Biochemist: What surface does the antibody fragment cover on this DUF1508 domain-containing protein from Motilibacter rhizosphaerae?

Target: MTSAARFHFFSRRASVAPGVEWRLLAGNNRELGRAALPSVDLEACRRAVGRLLRELPGGTATVIPTEGRWTWRLVSAAGEPLACAPHSYARRTEATSALSGFRAAAPAAVLLEPDAPVRATVDLRMAGRPAVRTET

Starting heavy and light chains: VH: EVQLVESGGGLVQPGGSLRLSCAASGFTYSDYQTHWVRQAPGKGLEWVAYIYPQYGLTYYADSVKGRFTISADTSKNTAYLQMNSLRAEDTAVYYCARVIYTLKGGLIERAYWGQGTLVTVSS VL: DIQMTQSPSSLSASVGDRVTITCRASQSIGSNLAWYQQKPGKAPKLLIYSASSLQSGVPSRFSGSRSGTDFTLTISSLQPEDFATYYCQQYGRQRRTFGQGTKVEIK

Predicted structure:
């Protein structure tokens, strides 16, 4: 049985700044959570997952309203962004339950090898910003 | 260029109230913390509070908890510090700072500071 | 809260000297430590983040290191513009704390 949760690494969408992100997939491939911020490359993203797992027990989670729905977000004890919900939920209790599911699954998860080369050199001046298209 | 400008400082009697503002311009990051840090005359830096609007988080130093309230209006690119029940020991220059966290190895990458606003609490 | 014990409280040095300032955290904070420089009448300026990462635009004569809960800021060859007060700040907890500061003065 290969039903354990898995961290999946992928390149950011072409419409945003280059970078590598992770998402946590359940055994049925439902997305349980994702990186709060992109990483400059795959090794940085692997380190970000390592830090997530070390910080998770002491982390602070919030369940917050967004556009008439609910989402969850997770920060380290230092206040650094770690993870966020993959989408919003209709009810607060659903977001709370989803957060609990993420916290339960992440420590037992394995890291997937990327299906295709995941390589991006991120311009650090653009890290943490929306993608910017400079050519007209 | 990024600029943070504090305002709202002044002279106030003990037990009084003031509201400080921190207005940002040229700041384009969508995810950031705003901190208040104070410095009493001739003394070191003391962290006061921070707000992380995108995560719904606020934290306060024990010395101000229950008396000060930090808030933000992200649409106006402005944060506030409401200071109630002021005491002589709250006399300080109050700085605001914005801090950007990135996942470049899990590190803080940037901090931007205002020039400060003086609060004097004296009878 | 995490206490940051910074030493020395002041020092005198000449241009070209190697200067070392230390901070000790009362509990583990990992590498969640920043170094700030402050000149009179000015806001603090971030020099080092994550214990050893140099902020963009900061001269390479500044460096930081960590050994457990002990943190060091080093200025390899002091320049006239480096006379200032230096602070460490932990951010390993939601409530931040600063060290007491180290004033670097002209000898």
């Amino acid at each position: 049985m290969t039903s354990a949760a898995r961290f999946h690494f992928f390149s950011r969408r072409a419409s945003v700044a280059p970078g590598v992100e992770w998402r946590l997939l359940a055994g049925n491939n439902r997305e349980l959570g994702r990186a709060a911020l992109p990483s400059v490359d795959l090794e940085a993203c692997r380190r970000a997952v390592g830090r997530l797992l070390r910080e998770l027990p002491g982390g602070t989670a919030t369940v917050i309203p967004t556009e008439g729905r609910w989402t969850w977000r997770l920060v380290s004890a230092a206040g650094e962004p770690l993870a966020c919900a993959p989408h919003s939920y209709a009810r607060r209790t659903e977001a709370t339950s989803a957060l609990s599911g993420f916290r339960a699954a992440a420590p037992a998860a394995v890291l997937l090898e990327p299906d295709a080369p995941v390589r991006a050199t991120v311009d650090l001046r653009m890290a943490g910003r929306p993608a910017v298209r400079t050519e007209t | 260029e990024v600029q943070l400008v504090e305002s709202g400082g002044g002279l106030v009697q003990p037990g009084g109230s003031l509201r400080l503002s921190c207005a940002a311009s040229g700041f384009t990051y969508s995810d950031y913390q705003t901190h208040w840090v104070r410095q009493a005359p001739g003394k070191g830096l003391e962290w006061v509070a921070y707000i992380y609007p995108q995560y719904g988080l606020t934290y306060y130093a024990d010395s101000v908890k229950g008396r000060f309230t930090i808030s933000a209006d992200t649409s106006k690119n402005t944060a506030y510090l409401q200071m109630n029940s002021l005491r002589a020991e709250d006399t300080a220059v109050y700085y605001c700072a914005r801090v950007i966290y990135t996942l470049k190895g899990g590190l803080i990458e940037r901090a931007y500071w205002g020039q400060g606003t003086l609060v004097t609490v004296s009878s | 809260d995490i206490q940051m014990t910074q030493s020395p409280s002041s020092l005198s040095a000449s241009v070209g000297d190697r200067v070392t300032i230390t901070c000790r955290a009362s509990q583990s904070i990992g590498s969640n430590l920043a170094w700030y420089q402050q000149k009179p009448g000015k806001a603090p300026k971030l020099l080092i983040y994550s214990a050893s990462s140099l902020q963009s635009g900061v001269p390479s004569r500044f460096s930081g290191s960590r050994s457990g809960t002990d943190f060091t800021l080093t200025i390899s060859s002091l320049q006239p513009e480096d006379f200032a007060t230096y602070y460490c700040q932990q951010y390993g907890r939601q409530r931040r704390t600063f060290g007491q500061g180290t004033k670097v003065e002209i000898k």

Structural biologist: Mainly neighbouring strands and the loop from Ser76 to Pro81. Numbering is sequential along each chain. Every structure here is modelled, and every verdict on binding is a prediction rather than a measurement.

Biochemist: The first trial makes heavy Gly56Ser and Leu57Val. What happens?

Structural biologist: Gly56 grazes target Thr62 and Ile64, while Leu57 rests on Thr62 and Val75. The pair is predicted to be damaging, and no reliable pose emerges. Valine may be too short, or the loop may need glycine's flexibility. The starting design remains the reference.

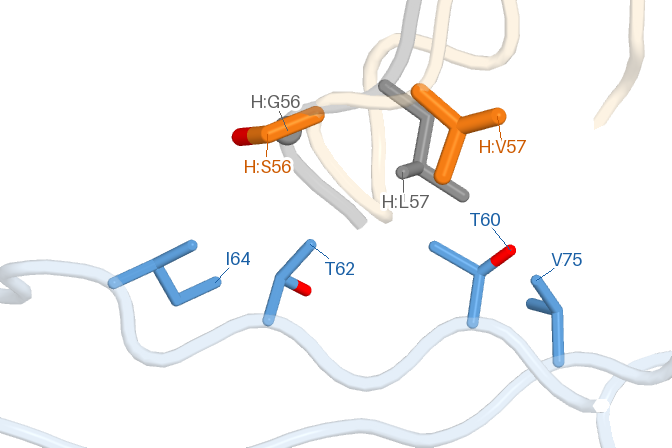
Heavy Gly56Ser and Leu57Val near target Thr62, Ile64 and Val75, with old side chains gray, new ones orange and target residues blue. Each close-up shows one of several predicted models, with close polar atoms joined by dashes; the text counts only contacts that most of the models share.

Biochemist: What about heavy Leu103Tyr with light Asn32Tyr?

Structural biologist: Leu103 lies against target Pro38, and Asn32 only brushes Ala78. This is a large predicted gain, and becomes the reference. The pose shifts: Tyr103 meets target Leu37, Ser39, Ala44 and Ala48, hydrogen-bonding to Ala48's backbone. Tyr32 hydrogen-bonds to Glu55 and Glu80 and leans on Ala78. Heavy Gly105 and light Gln94 also gain hydrogen bonds, while heavy Tyr101 leaves target Gly79. Both tyrosines probably help by combining a broad ring with a far-reaching hydroxyl, though their shares are unknown.

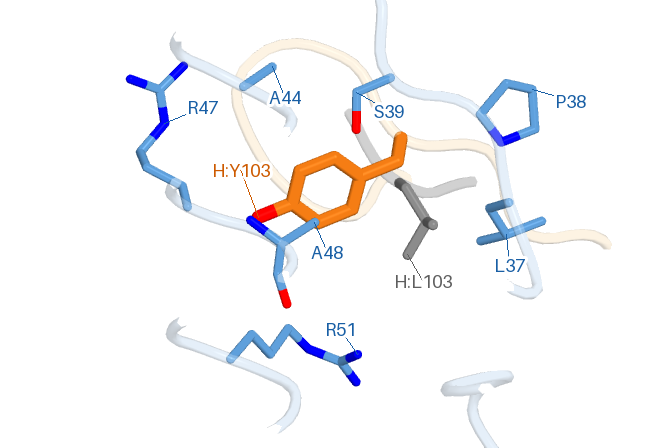
Heavy Leu103Tyr beside target Leu37, Pro38, Ser39, Ala44 and Ala48.

Biochemist: And light Tyr91Trp with Gln94Met?

Structural biologist: Tyr91 sits on target Ala78. Gln94 hydrogen-bonds to Thr60 and the backbone of Ser76, Ala77 and Gly79. These mutations are expected to hurt. Trp91 hardly reaches Ala78, and Met94 lies on Ala77 and Gly79, keeping just a backbone hydrogen bond to Ala77. Light Tyr32 gains a bond to target Arg51, but heavy Tyr103 loses its bond to Ala48. Methionine's inability to replace the amide's hydrogen bonds may contribute.

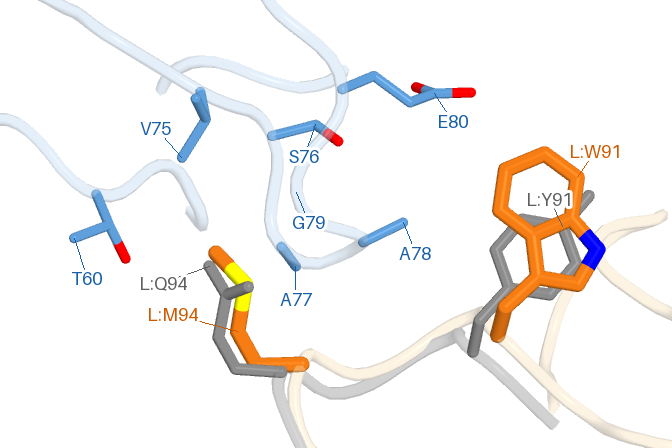
Light Tyr91Trp and Gln94Met near target Thr60 and Ser76 through Glu80.

Biochemist: How does heavy Thr102Trp with light Gln94Val fare?

Structural biologist: Thr102 skims target Leu37, and Gln94 holds Thr60 and the loop backbone. The predicted loss is large, with no dependable pose. Valine lacks the amide, and tryptophan may be too bulky here.

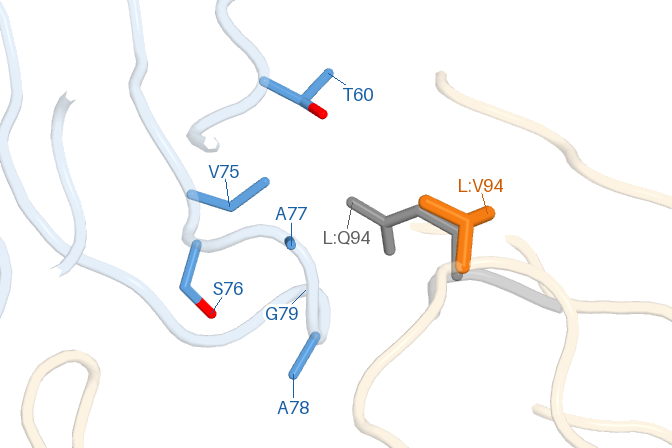
Light Gln94Val laid onto the reference pose, near target Thr60, Ser76, Ala77 and Gly79.

Biochemist: Next comes heavy Tyr101Phe with light Tyr32Asp.

Structural biologist: Tyr101 lies against target Glu80 and Pro81, while Tyr32 bonds to Glu55 and Glu80. The combination is predicted to be severely damaging, and the model cannot place it confidently. Aspartate would face two like charges, so repulsion is plausible. The cost of removing Tyr101's hydroxyl is unclear.

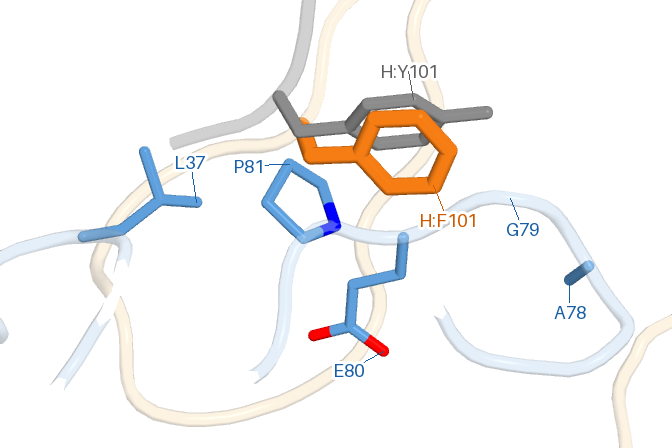
Heavy Tyr101Phe beside target Gly79, Glu80 and Pro81.

Biochemist: What do heavy Leu57Ala and Gly105Ser do?

Structural biologist: Leu57 covers target Thr62 and Val75, and Gly105's backbone bonds to Arg47. Together they are expected to hurt badly, leaving the pose uncertain. Alanine would probably uncover that patch, although serine may contribute too.

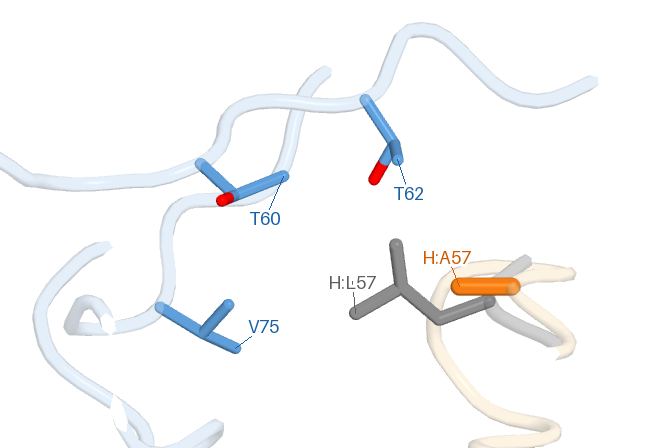
Heavy Leu57Ala laid onto the reference pose, near target Thr60, Thr62 and Val75.

Biochemist: Suppose the mutations are heavy Gly56Phe and Gly105Glu.

Structural biologist: Gly56 is just within reach of target Thr62 and Ile64, and Gly105 has its bond to Arg47. The result is a predicted loss. Phe56 settles on Ile64 and Pro65, but Glu105 finds no lasting partner. Heavy Tyr103 loses its bond to Ala48 and light Tyr32 its packing on Glu80, though light Gln94 now presses against Ala77. The added packing apparently cannot repay those losses.

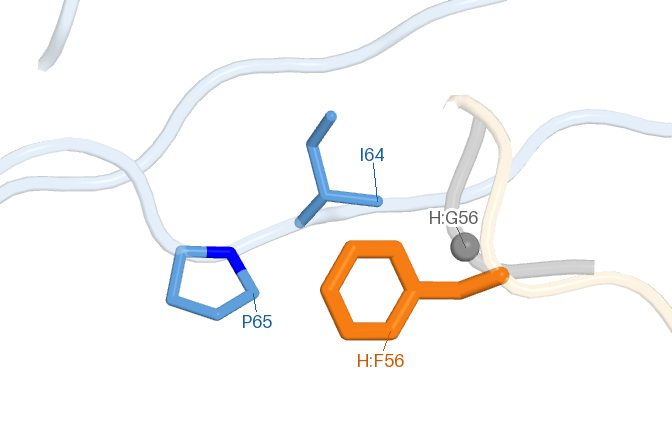
Heavy Gly56Phe beside target Ile64 and Pro65.

Biochemist: And heavy Gln54Asn with light Tyr32Asp?

Structural biologist: Gln54's backbone bonds to target Arg73, and Tyr32 engages both glutamates. This is a large predicted loss, without a trustworthy pose. Asparagine could in principle keep a backbone bond, so I suspect the aspartate's charge, but neither mutation is tested alone.

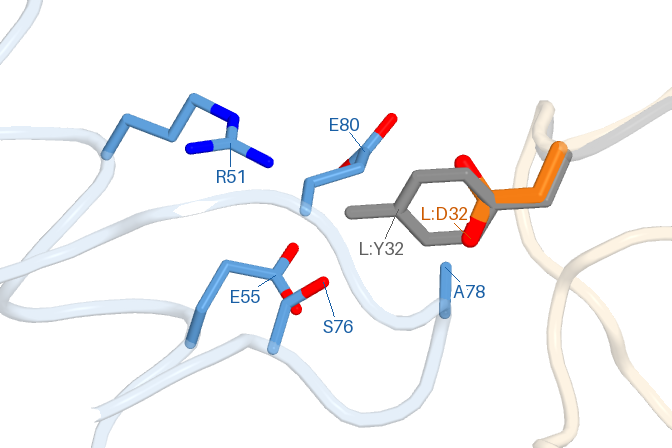
Light Tyr32Asp laid onto the reference pose, near target Glu55, Ala78 and Glu80.

Biochemist: What of light Tyr32Phe with Gly92Ser?

Structural biologist: Tyr32 offers its hydroxyl to target Glu55 and Glu80, and Gly92 lightly touches Ala77 and Ala78. The pair is predicted to be highly damaging, and no convincing pose appears. Phenylalanine keeps the ring but cannot donate those hydrogen bonds, which may matter. Serine might also crowd the target loop.

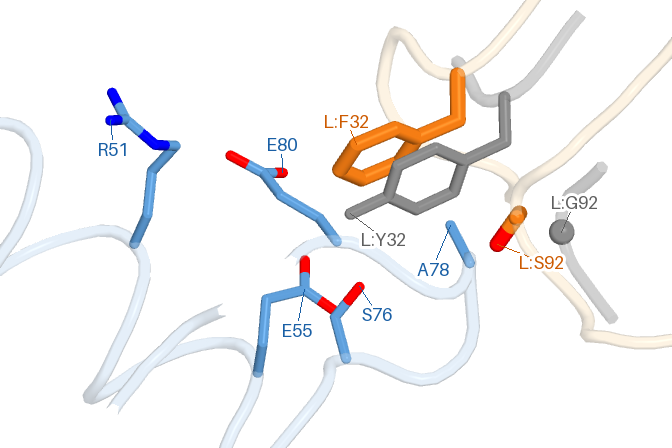
Light Tyr32Phe and Gly92Ser near target Glu55, Ala78 and Glu80.

Biochemist: How about light Gln94Arg and Arg95Pro?

Structural biologist: Gln94 ties target Thr60 to the antibody along with the loop backbone, whereas Arg95 has no persistent partner. These are expected to hurt greatly, and the placement is unreliable. Arginine may be too long for glutamine's site, or proline may distort the antibody loop.

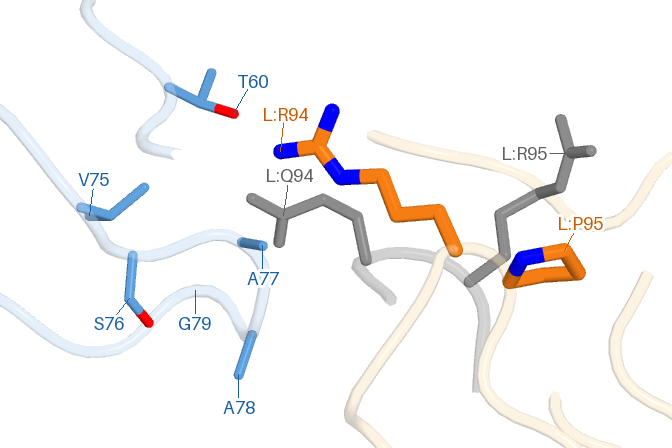
Light Gln94Arg and Arg95Pro laid onto the reference pose, near target Thr60 and Val75 through Gly79.

Biochemist: The next trial pairs heavy Tyr52Gln with Gln54Trp.

Structural biologist: Tyr52 rests on target Pro81, and Gln54 makes its backbone bond to Arg73. The predicted loss is again large, with the pose unresolved. Aromatic rings pack well against proline, so glutamine may be a poor substitute, and tryptophan adds considerable bulk.

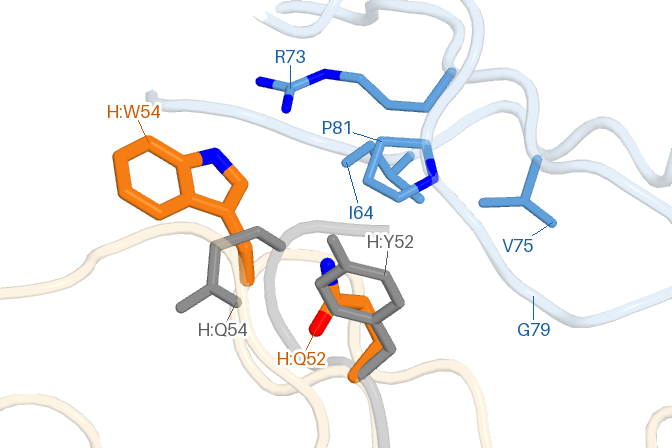
Heavy Tyr52Gln and Gln54Trp laid onto the reference pose, near target Arg73, Val75 and Pro81.

Biochemist: And heavy Gly56Ile with Tyr101His?

Structural biologist: Gly56 brushes target Thr62 and Ile64, while Tyr101 covers Glu80 and Pro81. This is predicted to be very damaging, and yields no credible pose. Branched isoleucine could strain the loop, and the smaller, more polar histidine may cover Pro81 less well.

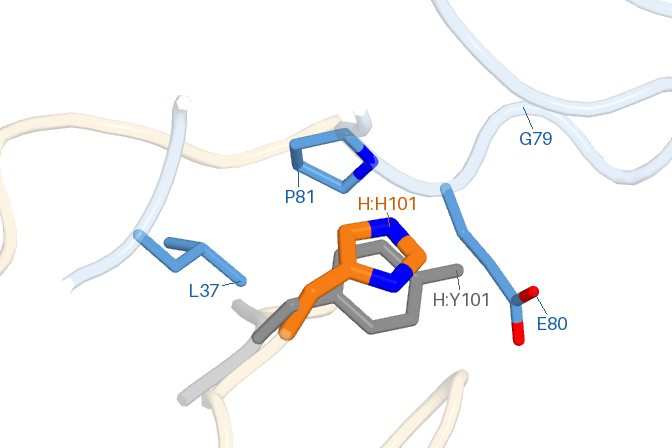
Heavy Tyr101His laid onto the reference pose, near target Leu37, Glu80 and Pro81.

Biochemist: What happens with light Tyr32Ile and Gln94Val?

Structural biologist: Tyr32 bonds to the target's two glutamates, and Gln94 to Thr60 and the loop backbone. The mutations are expected to hurt severely, with no well-defined pose. Neither new side chain can hydrogen-bond, so both polar anchors presumably go.

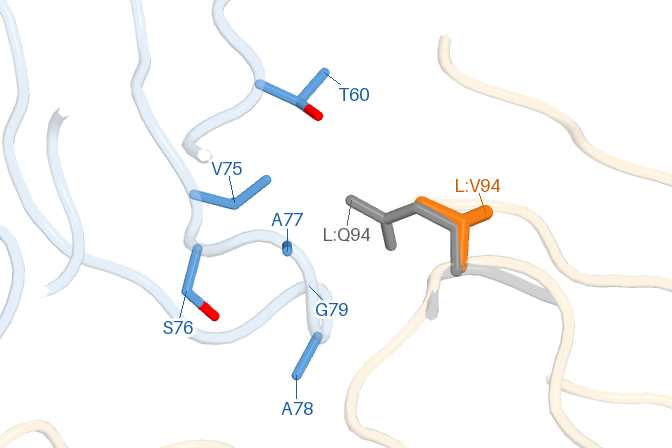
Light Gln94Val laid onto the reference pose, near target Thr60, Ser76, Ala77 and Gly79.

Biochemist: And heavy Gly105His with light Tyr32Arg?

Structural biologist: Gly105 reaches target Arg47 through its backbone, and Tyr32 contacts Glu55, Ala78 and Glu80. This pair is predicted to be strongly advantageous, and becomes the reference. His105 keeps the Arg47 bond and adds packing on Val40. Arg32 forms salt bridges with both glutamates while still lying against Ala78 and Glu80. Complementary charge and extra packing probably explain it, though the credit cannot be divided.

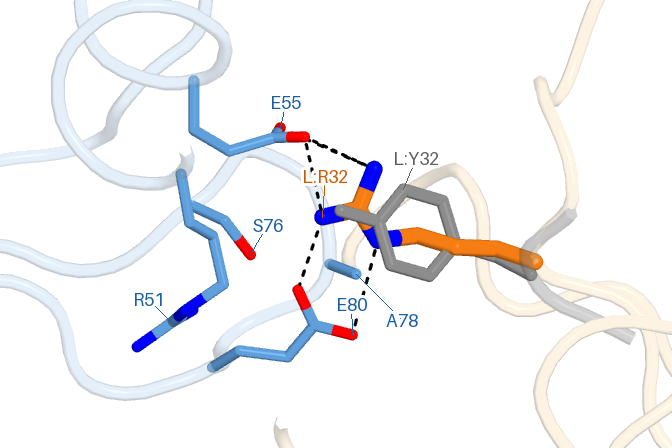
Light Tyr32Arg beside target Glu55, Ala78 and Glu80.

Biochemist: What about heavy Tyr52Leu with Tyr103Glu?

Structural biologist: Tyr52 sits on target Pro81, and Tyr103 spans Leu37, Ser39, Ala44 and Ala48. This brings a large predicted loss. The pose moves, and Leu52 only grazes Val75 and Gly79. Glu103 touches Ser39 and forms a salt bridge with Arg51, but heavy Tyr55 loses its bond to Thr62, Leu57 leaves Val75, and His105 leaves Val40. The salt bridge seemingly cannot replace what the rings supply.

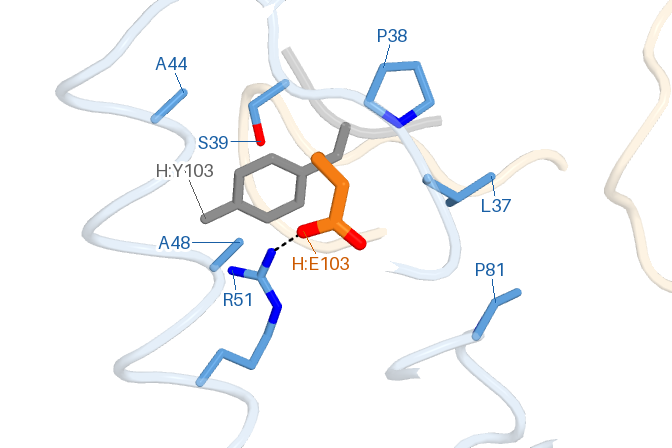
Heavy Tyr103Glu among target Leu37, Ser39, Ala44, Ala48 and Arg51.

Biochemist: Which design comes out best overall?

Structural biologist: The one carrying heavy Leu103Tyr and Gly105His, with light Asn32Arg reached by way of tyrosine. It is a large predicted gain over the start, and its interface is confidently modelled.

Final heavy and light chains: VH: EVQLVESGGGLVQPGGSLRLSCAASGFTYSDYQTHWVRQAPGKGLEWVAYIYPQYGLTYYADSVKGRFTISADTSKNTAYLQMNSLRAEDTAVYYCARVIYTYKHGLIERAYWGQGTLVTVSS VL: DIQMTQSPSSLSASVGDRVTITCRASQSIGSRLAWYQQKPGKAPKLLIYSASSLQSGVPSRFSGSRSGTDFTLTISSLQPEDFATYYCQQYGRQRRTFGQGTKVEIK

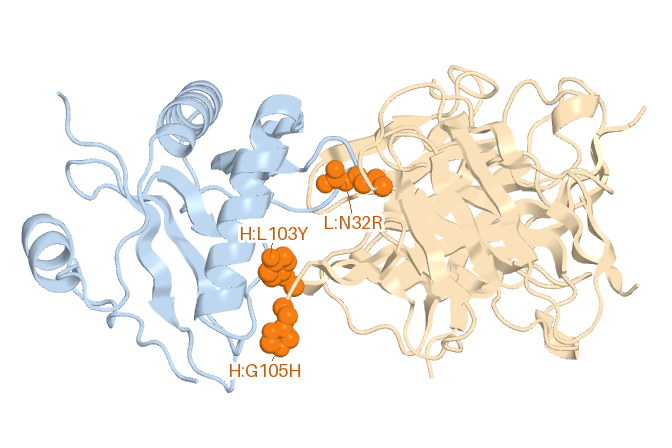
The whole final complex, with the target pale blue, the binder pale orange and side chains differing from the start as orange spheres.

Biochemist: So what does this target want from a binder?

Structural biologist: Since the mutations come in pairs, each preference is an inference. The predictions favor a long hydrogen-bond donor at light 32, preferably positive, facing target Glu55 and Glu80. They favor glutamine at light 94 for Thr60 and the loop backbone, which heavy Gln33 and light Arg96 also hold.

On the heavy chain, they favor tyrosine at 103 against target Leu37, Ser39, Ala44 and Ala48, and histidine at 105 against Val40, with its backbone bonded to Arg47. Heavy Tyr52, Tyr55 and Tyr101 surround target Pro81, and Leu57 covers Thr62 and Val75.

They argue against acidic or purely nonpolar side chains at light 32, replacing light Gln94 or heavy Gly56, shortening heavy Leu57, and trading the interface tyrosines of the heavy chain for smaller side chains.